A tryptophan in a loop of the target, a bacterial YCII-related domain-containing protein, marks a site where helix, strand and loop residues meet. The binder is a nanobody, with residues numbered sequentially along each chain rather than by an antibody scheme. All structures and binding effects are computed; none is measured.

Target sequence: MKYVLMFVDTEEYAKELEALSPAELEDVYQRVNQWFIDHAAKIRNSGSKLQGASSATTVRLDGPEPVTTDGPFMEGKEVISGFTEIEVENLDEALRMVKTWPACPVVEIRPVES

Starting nanobody: QVQLVESGGGLVQVGGSLRLSCVVSGSIASIDTMGWYRQAPGKRREMVADISSGGSTDYAGSVKGRFTISRDNAKKTSYLQMNNVKPEDTGVYYCRLSWWFDYWGQGTQVTVSS

The two are predicted to dock like this:
Amino acid sequence: MKYVLMFVDTEEYAKELEALSPAELEDVYQRVNQWFIDHAAKIRNSGSKLQGASSATTVRLDGPEPVTTDGPFMEGKEVISGFTEIEVENLDEALRMVKTWPACPVVEIRPVES
Amino acid sequence: QVQLVESGGGLVQVGGSLRLSCVVSGSIASIDTMGWYRQAPGKRREMVADISSGGSTDYAGSVKGRFTISRDNAKKTSYLQMNNVKPEDTGVYYCRLSWWFDYWGQGTQVTVSS
Repeated sequence: MKYVLMFVDTEEYAKELEALSPAELEDVYQRVNQWFIDHAAKIRNSGSKLQGASSATTVRLDGPEPVTTDGPFMEGKEVISGFTEIEVENLDEALRMVKTWPACPVVEIRPVES
Repeated sequence: QVQLVESGGGLVQVGGSLRLSCVVSGSIASIDTMGWYRQAPGKRREMVADISSGGSTDYAGSVKGRFTISRDNAKKTSYLQMNNVKPEDTGVYYCRLSWWFDYWGQGTQVTVSS
């Protein structure tokens, strides 16, 4: 079964990262890199880390003309900060994998439509 | 630790050619974009060329048609072929790779002499 993992930042986590020394931040990077290495056989798309929500551009196509605005489609306290696609047998396997994630505090596991 | 090691810099005559190489040292789970940036004294670091994992390239206008970026995914290496070099090409050239985080090399000096 394929799932998208959506990694989610909070304001608190962003502040924690800003407070880290360069060495501490590099350790976070190494732990994330190692997590991807450890699960390489289950990862189908290693995805990307995203820039902050303020860098987003939103286009709405539900009216008579396209409307383009700066910023995310929804302003909220939890912001998607990255994604990856995995293939595993079931949700229990996805949960075991995600529970070892070493970085941002929230991960949403979303099944991919077949 | 993930490190980027540049090589191939040095002195080159106006109109001449030089090939830069960048090798990823250490274990990295994935590489999306590899690129080259340069910095002349007193100036900002500027993009020179980028290449995606799929082979799509982008170039600064000042080097388009003269420089060629390529990559060898198996060797985790990017190359910058610099042809018909000009005095304006003088500077420190930095390798960049991007995936979840940006990684930068220490830089290699290129000096174009008349």

Initially, the binder's CDR3 loop presents W99, W100 and F101 to the target, while the backbone of CDR1 hydrogen-bonds to target N33. Each trial makes replacements in the baseline, the best design so far, and is compared with it.

## Trial 1: F101Y

Binder F101 rests against target Y29, V32 and K49. Its replacement by tyrosine is predicted to strengthen binding and enters the baseline. The ring keeps the same partners. Elsewhere, hydrogen bonds form from the binder's V2 backbone to target Q30 and from binder Y103 to the target Y29 backbone, while binder S30 and W99 lose theirs to target S46. The gain may reflect a resettling of the interface.

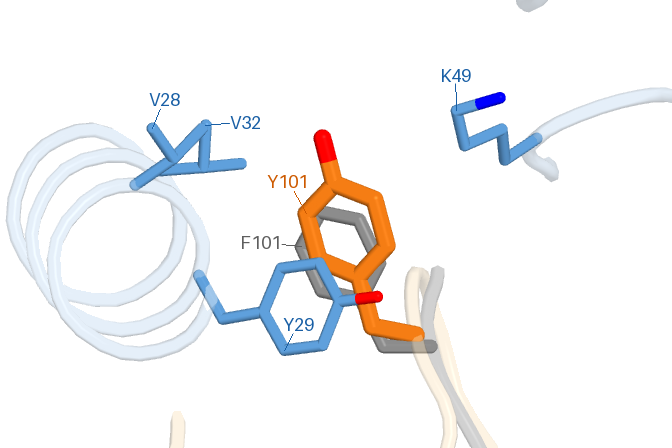
F101Y beside target Y29, V32 and K49, with the old side chain gray, the new one orange and target residues blue. These views use one predicted model apiece and draw its polar contacts as dashes; the text follows the consensus of the predictions, so the two can differ.

## Trial 2: Y103K

In CDR3, Y103 lies against target Y29 and hydrogen-bonds to its backbone. With lysine here, predicted binding is weaker. The lysine forms a salt bridge with target E26, which apparently does not repay the loss of the tyrosine's contacts and of binder V2's hydrogen bond.

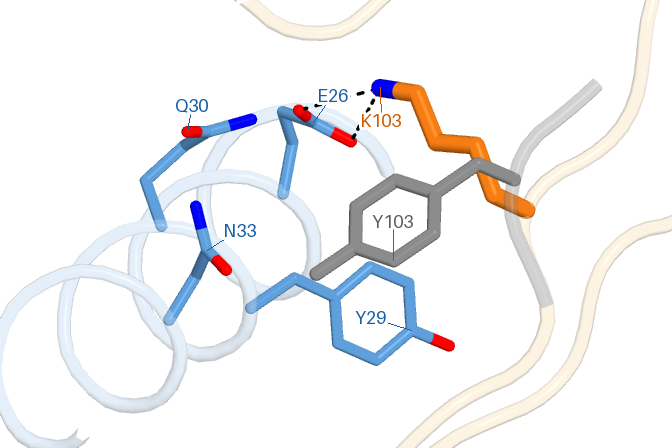
Y103K with target E26, Y29, Q30 and N33.

## Trial 3: W99L

Binder W99 packs against target F36 and S46. The leucine variant scores far below the baseline. Leucine only grazes target N33 and G47, suggesting that it is too small to cover the surface the indole reaches.

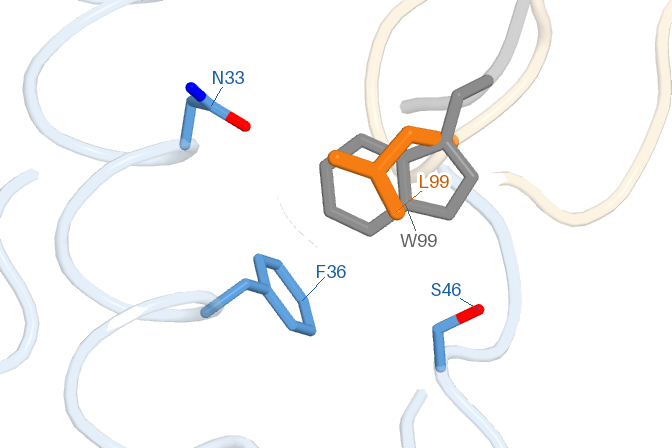
W99L near target N33, F36 and S46.

## Trial 4: Y101S/Y103N

Both CDR3 tyrosines contact target Y29, and Y101 also meets target V32 and K49. Replacing them with small polar residues is predicted to be strongly deleterious. No reliable binding geometry emerges, so lost aromatic packing is only a possible cause.

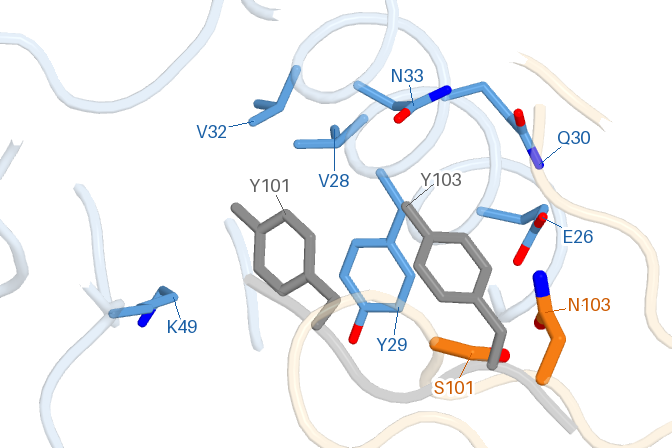
Y101S/Y103N laid onto the earlier design's pose, with target E26, Y29, V32 and K49.

## Trial 5: W99I/W100I

Binder W99 covers target F36 and S46, while W100 nestles among target F7, V32, F36, S48, K49, G82, F83 and W101. With isoleucine at both positions, predicted binding is far weaker. The nanobody cannot be placed with confidence; short branched chains plausibly fail to fill the space of the indoles.

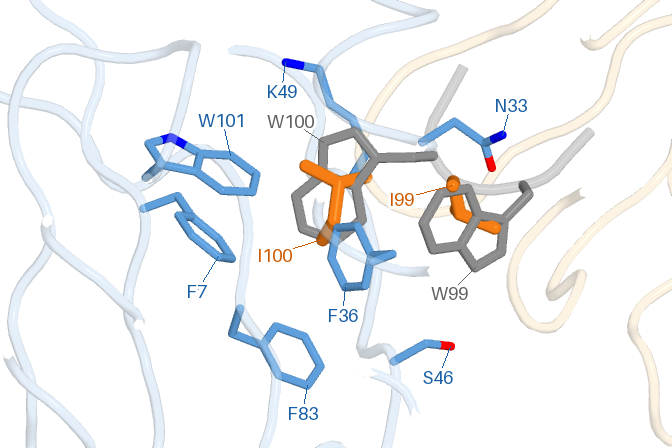
W99I/W100I with target F7, F36, S46, F83 and W101.

## Trial 6: W99I

This replacement alters only binder W99, the neighbor of target F36 and S46. It is predicted to weaken binding greatly. Isoleucine contacts target N33 instead, and a new hydrogen bond from binder W100 to the target S46 backbone does not compensate. As with leucine, hydrophobicity without a broad ring seems insufficient.

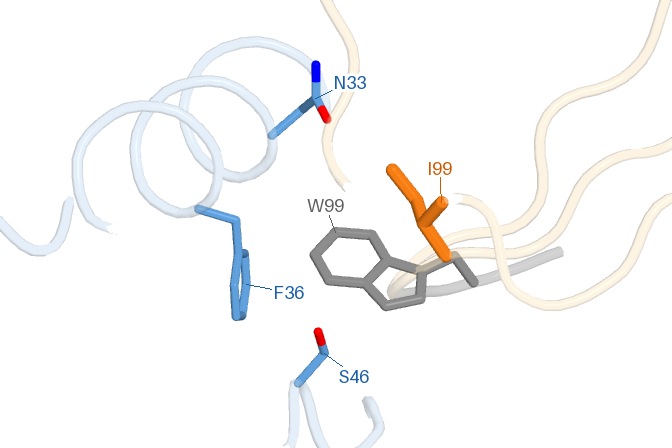
W99I beside target N33, F36 and S46.

## Trial 7: Y103S

Serine takes the place of binder Y103, which packs against and hydrogen-bonds to target Y29. The change is predicted to be harmful. Serine makes no lasting target contact, probably because its hydroxyl sits too close to its own backbone to reach.

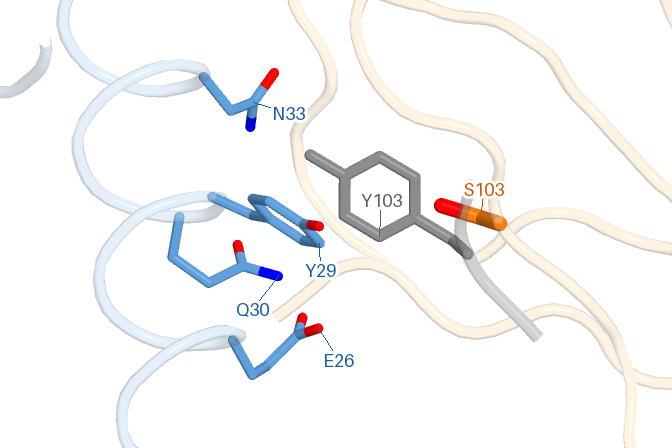
Y103S with target E26, Y29, Q30 and N33.

## Trial 8: A29K

In CDR1, A29 touches target F36, and its backbone hydrogen-bonds to target N33. The lysine variant scores far below the baseline. Lysine keeps those contacts, reaches target A40 and hydrogen-bonds to target S46, so the contacts alone do not explain the drop. Partly burying a charge beside nonpolar residues may be costly.

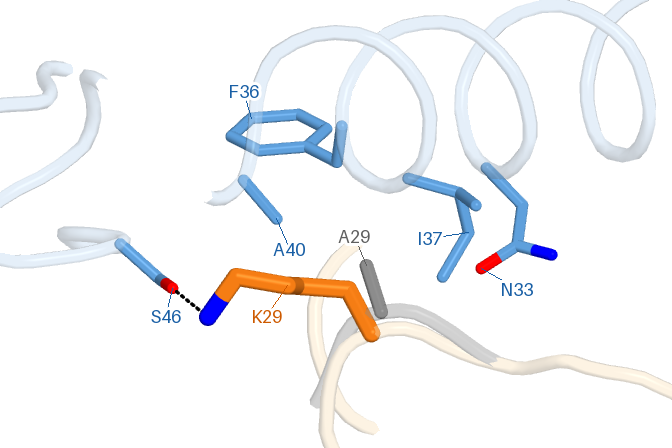
A29K among target N33, F36, A40 and S46.

## Trial 9: W99P/Y101G

Binder W99 contacts target F36 and S46, and binder Y101 contacts target Y29, V32 and K49. Together, proline and glycine are predicted to be very harmful. The modelled complex is too uncertain to assign contacts. Losing the indole or reshaping CDR3 could be responsible.

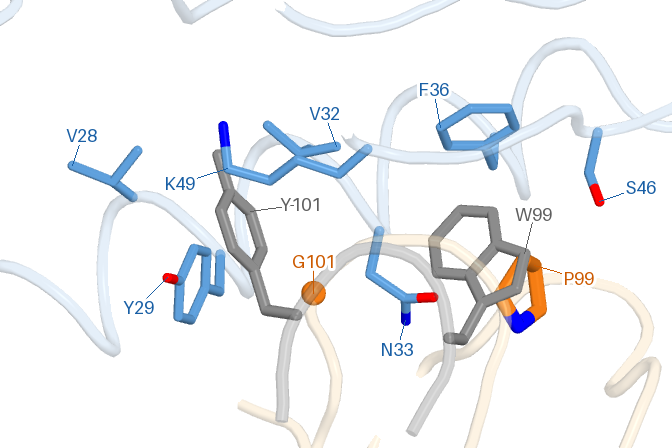
W99P/Y101G with target Y29, V32, F36, S46 and K49.

## Trial 10: A29Y

Binder A29 offers a methyl group to target F36 and a backbone hydrogen bond to target N33. Tyrosine is predicted to be beneficial and joins F101Y in the baseline. It retains these contacts and extends to target I37, A40, I43 and S46. An uncharged ring probably suits this largely nonpolar patch, covering more than alanine without lysine's charge.

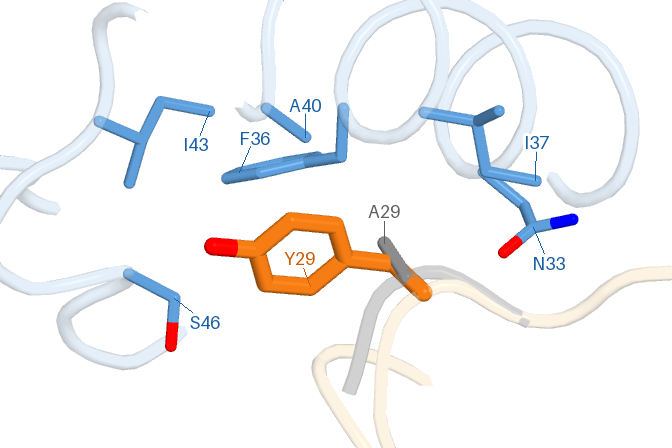
A29Y among target F36, I37, A40, I43 and S46.

## Trial 11: I28S/Y101I

In CDR1, I28 lightly brushes target N33 and I37; in CDR3, Y101 meets target Y29, V32 and K49. After both replacements, predicted binding is much weaker. No dependable pose is found. Binder I28 might support the shape of CDR1, but neither replacement is tested alone.

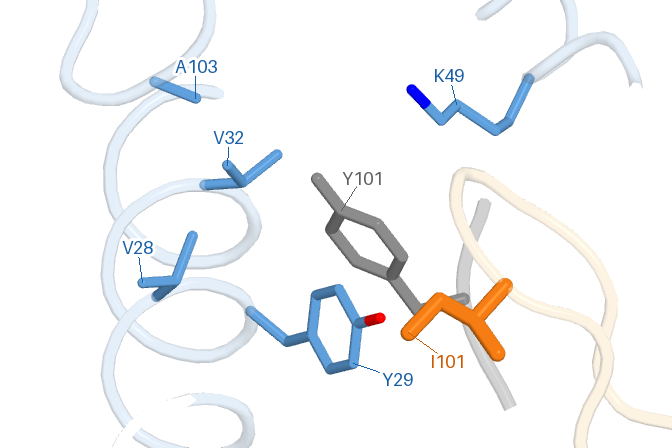
The Y101I replacement beside target Y29, V32 and K49.

## Trial 12: W100Y/Y101W

Binder W100 occupies the pocket around target F7, F36 and W101, while binder Y101 lies on target Y29, V32 and K49. This aromatic exchange scores far below the baseline. Binder Y100 gains a backbone-to-backbone hydrogen bond with target K49 but misses target G82, F83 and W101. The new tryptophan keeps its predecessor's partners, yet binder Y103 loses hold of target Y29. An underfilled pocket and crowding near Y103 are both plausible.

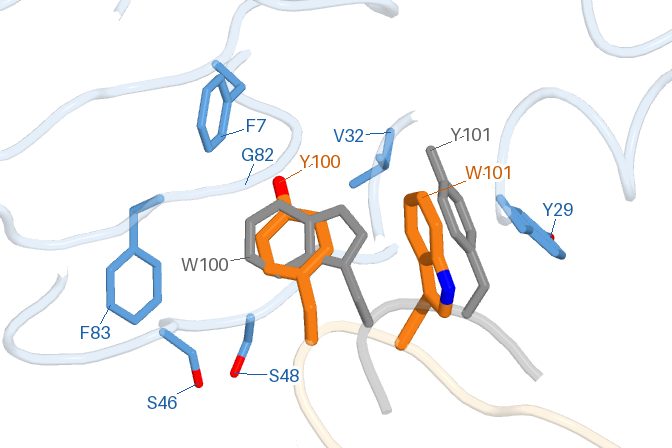
W100Y/Y101W with target F7, Y29, V32, G82 and F83.

## Trial 13: S27G/Y29K

Binder S27 and Y29 both make backbone hydrogen bonds to target N33, and the tyrosine covers the patch around target I37 and I43. The paired replacement is predicted to weaken binding sharply. Glycine preserves its bond. Lysine touches target F36 and A40 and bonds to S46, but gives up N33, I37 and I43. Trial 8 makes lysine the likelier cause, though glycine may contribute.

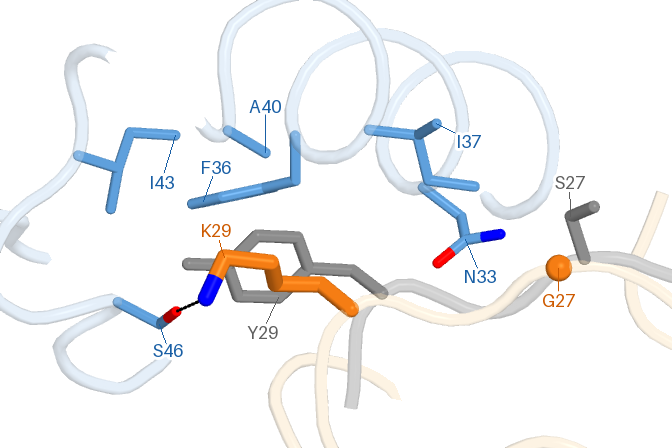
S27G/Y29K near target N33, F36, I37, I43 and S46.

## Trial 14: S53K/Y101G

In CDR2, S53 has no persistent target contact, whereas binder Y101 packs against target Y29, V32 and K49. The combination is predicted to be helpful, and both replacements enter the baseline. K53 likewise finds no steady partner, and G101 only skims target Y29 and K49, but binder Y103 gains packing with target E26 and Q30. Glycine may let CDR3 settle differently, or lysine may act through longer-range electrostatics; their contributions are not separated.

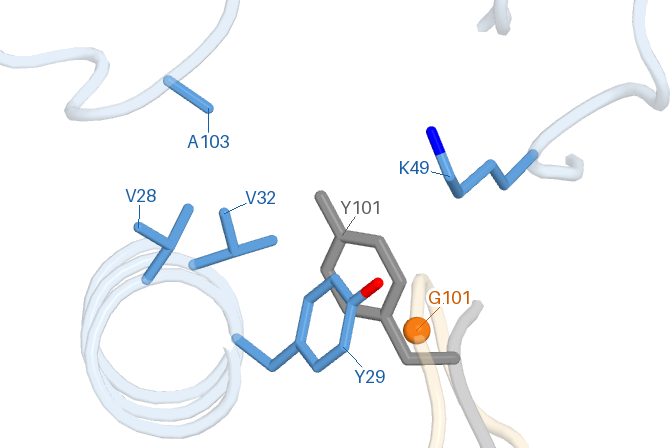
The Y101G replacement beside target Y29, V32 and K49.

## Trial 15: S27Q/W100L

The backbone of binder S27 bonds to target N33, and binder W100 fills the aromatic pocket. With glutamine and leucine, respectively, predicted binding is weaker. Q27 keeps the bond and adds contact with target I37, while L100 retains only target F36 and K49. Poorer pocket filling is the likely cost, although it is not isolated.

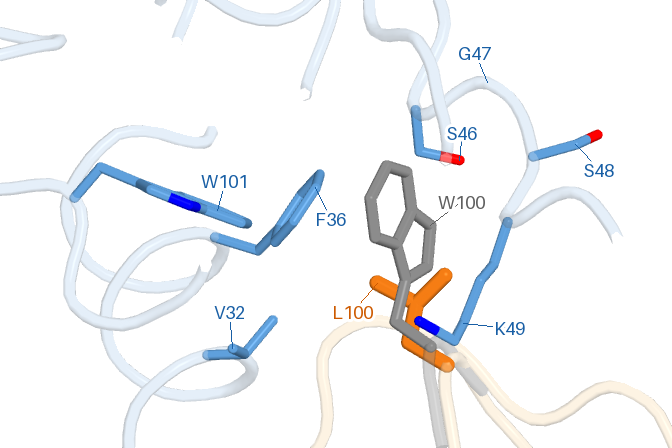
The W100L replacement with target V32, F36, K49 and W101.

## Trial 16: G101N

Binder G101 makes only glancing contact with target Y29 and K49. Asparagine is predicted to be highly deleterious. It packs against target Y29 and hydrogen-bonds to K49, but binder W99 loses target N33 and S46, and binder Y103 loses target E26. The local gains seem to come at the expense of neighboring aromatic packing.

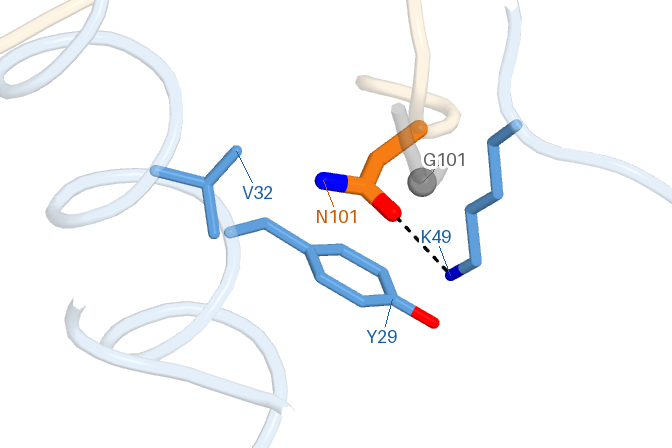
G101N beside target Y29, V32 and K49.

## Final design and target preferences

The best design comes from trial 14 and carries A29Y/S53K/F101G relative to the start. Its predicted binding is far stronger than that of the starting nanobody, and its interface is modelled with confidence.

Final sequence: QVQLVESGGGLVQVGGSLRLSCVVSGSIYSIDTMGWYRQAPGKRREMVADISKGGSTDYAGSVKGRFTISRDNAKKTSYLQMNNVKPEDTGVYYCRLSWWGDYWGQGTQVTVSS

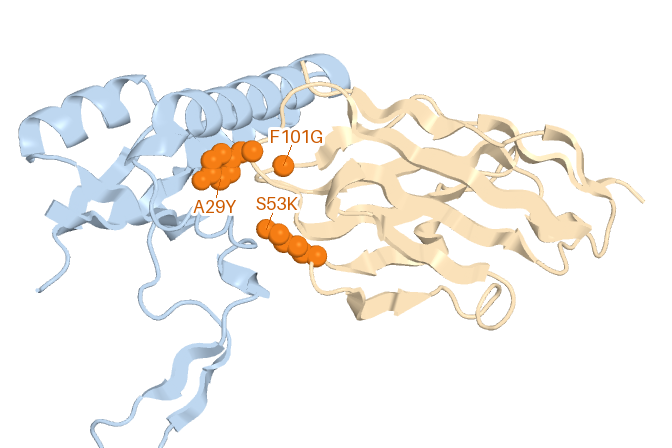
The final complex, with the target pale blue, the binder pale orange and side chains that differ from the start as orange spheres.

The predictions favor an interface carried by aromatic binder residues. Tryptophan at 100 fills the pocket lined by target F7, F36, F83 and W101, and tryptophan at 99 covers target N33, F36 and S46. Tyrosine at 29 spreads over the nonpolar patch around target I37, A40 and I43, while tyrosine at 103 combines packing with a hydrogen bond to the target Y29 backbone. Hydrogen bonds from the binder's backbone to target Q30 and N33 complete the interface.

Binder position 101 needs no ring, at least when glycine is paired with K53, yet asparagine there is strongly disfavored. The predictions also argue against lysine at 29, aliphatic residues at 99, lysine or serine at 103 and, from paired replacements only, smaller side chains at 100. A new hydrogen bond or salt bridge appears to be a poor trade for established aromatic packing.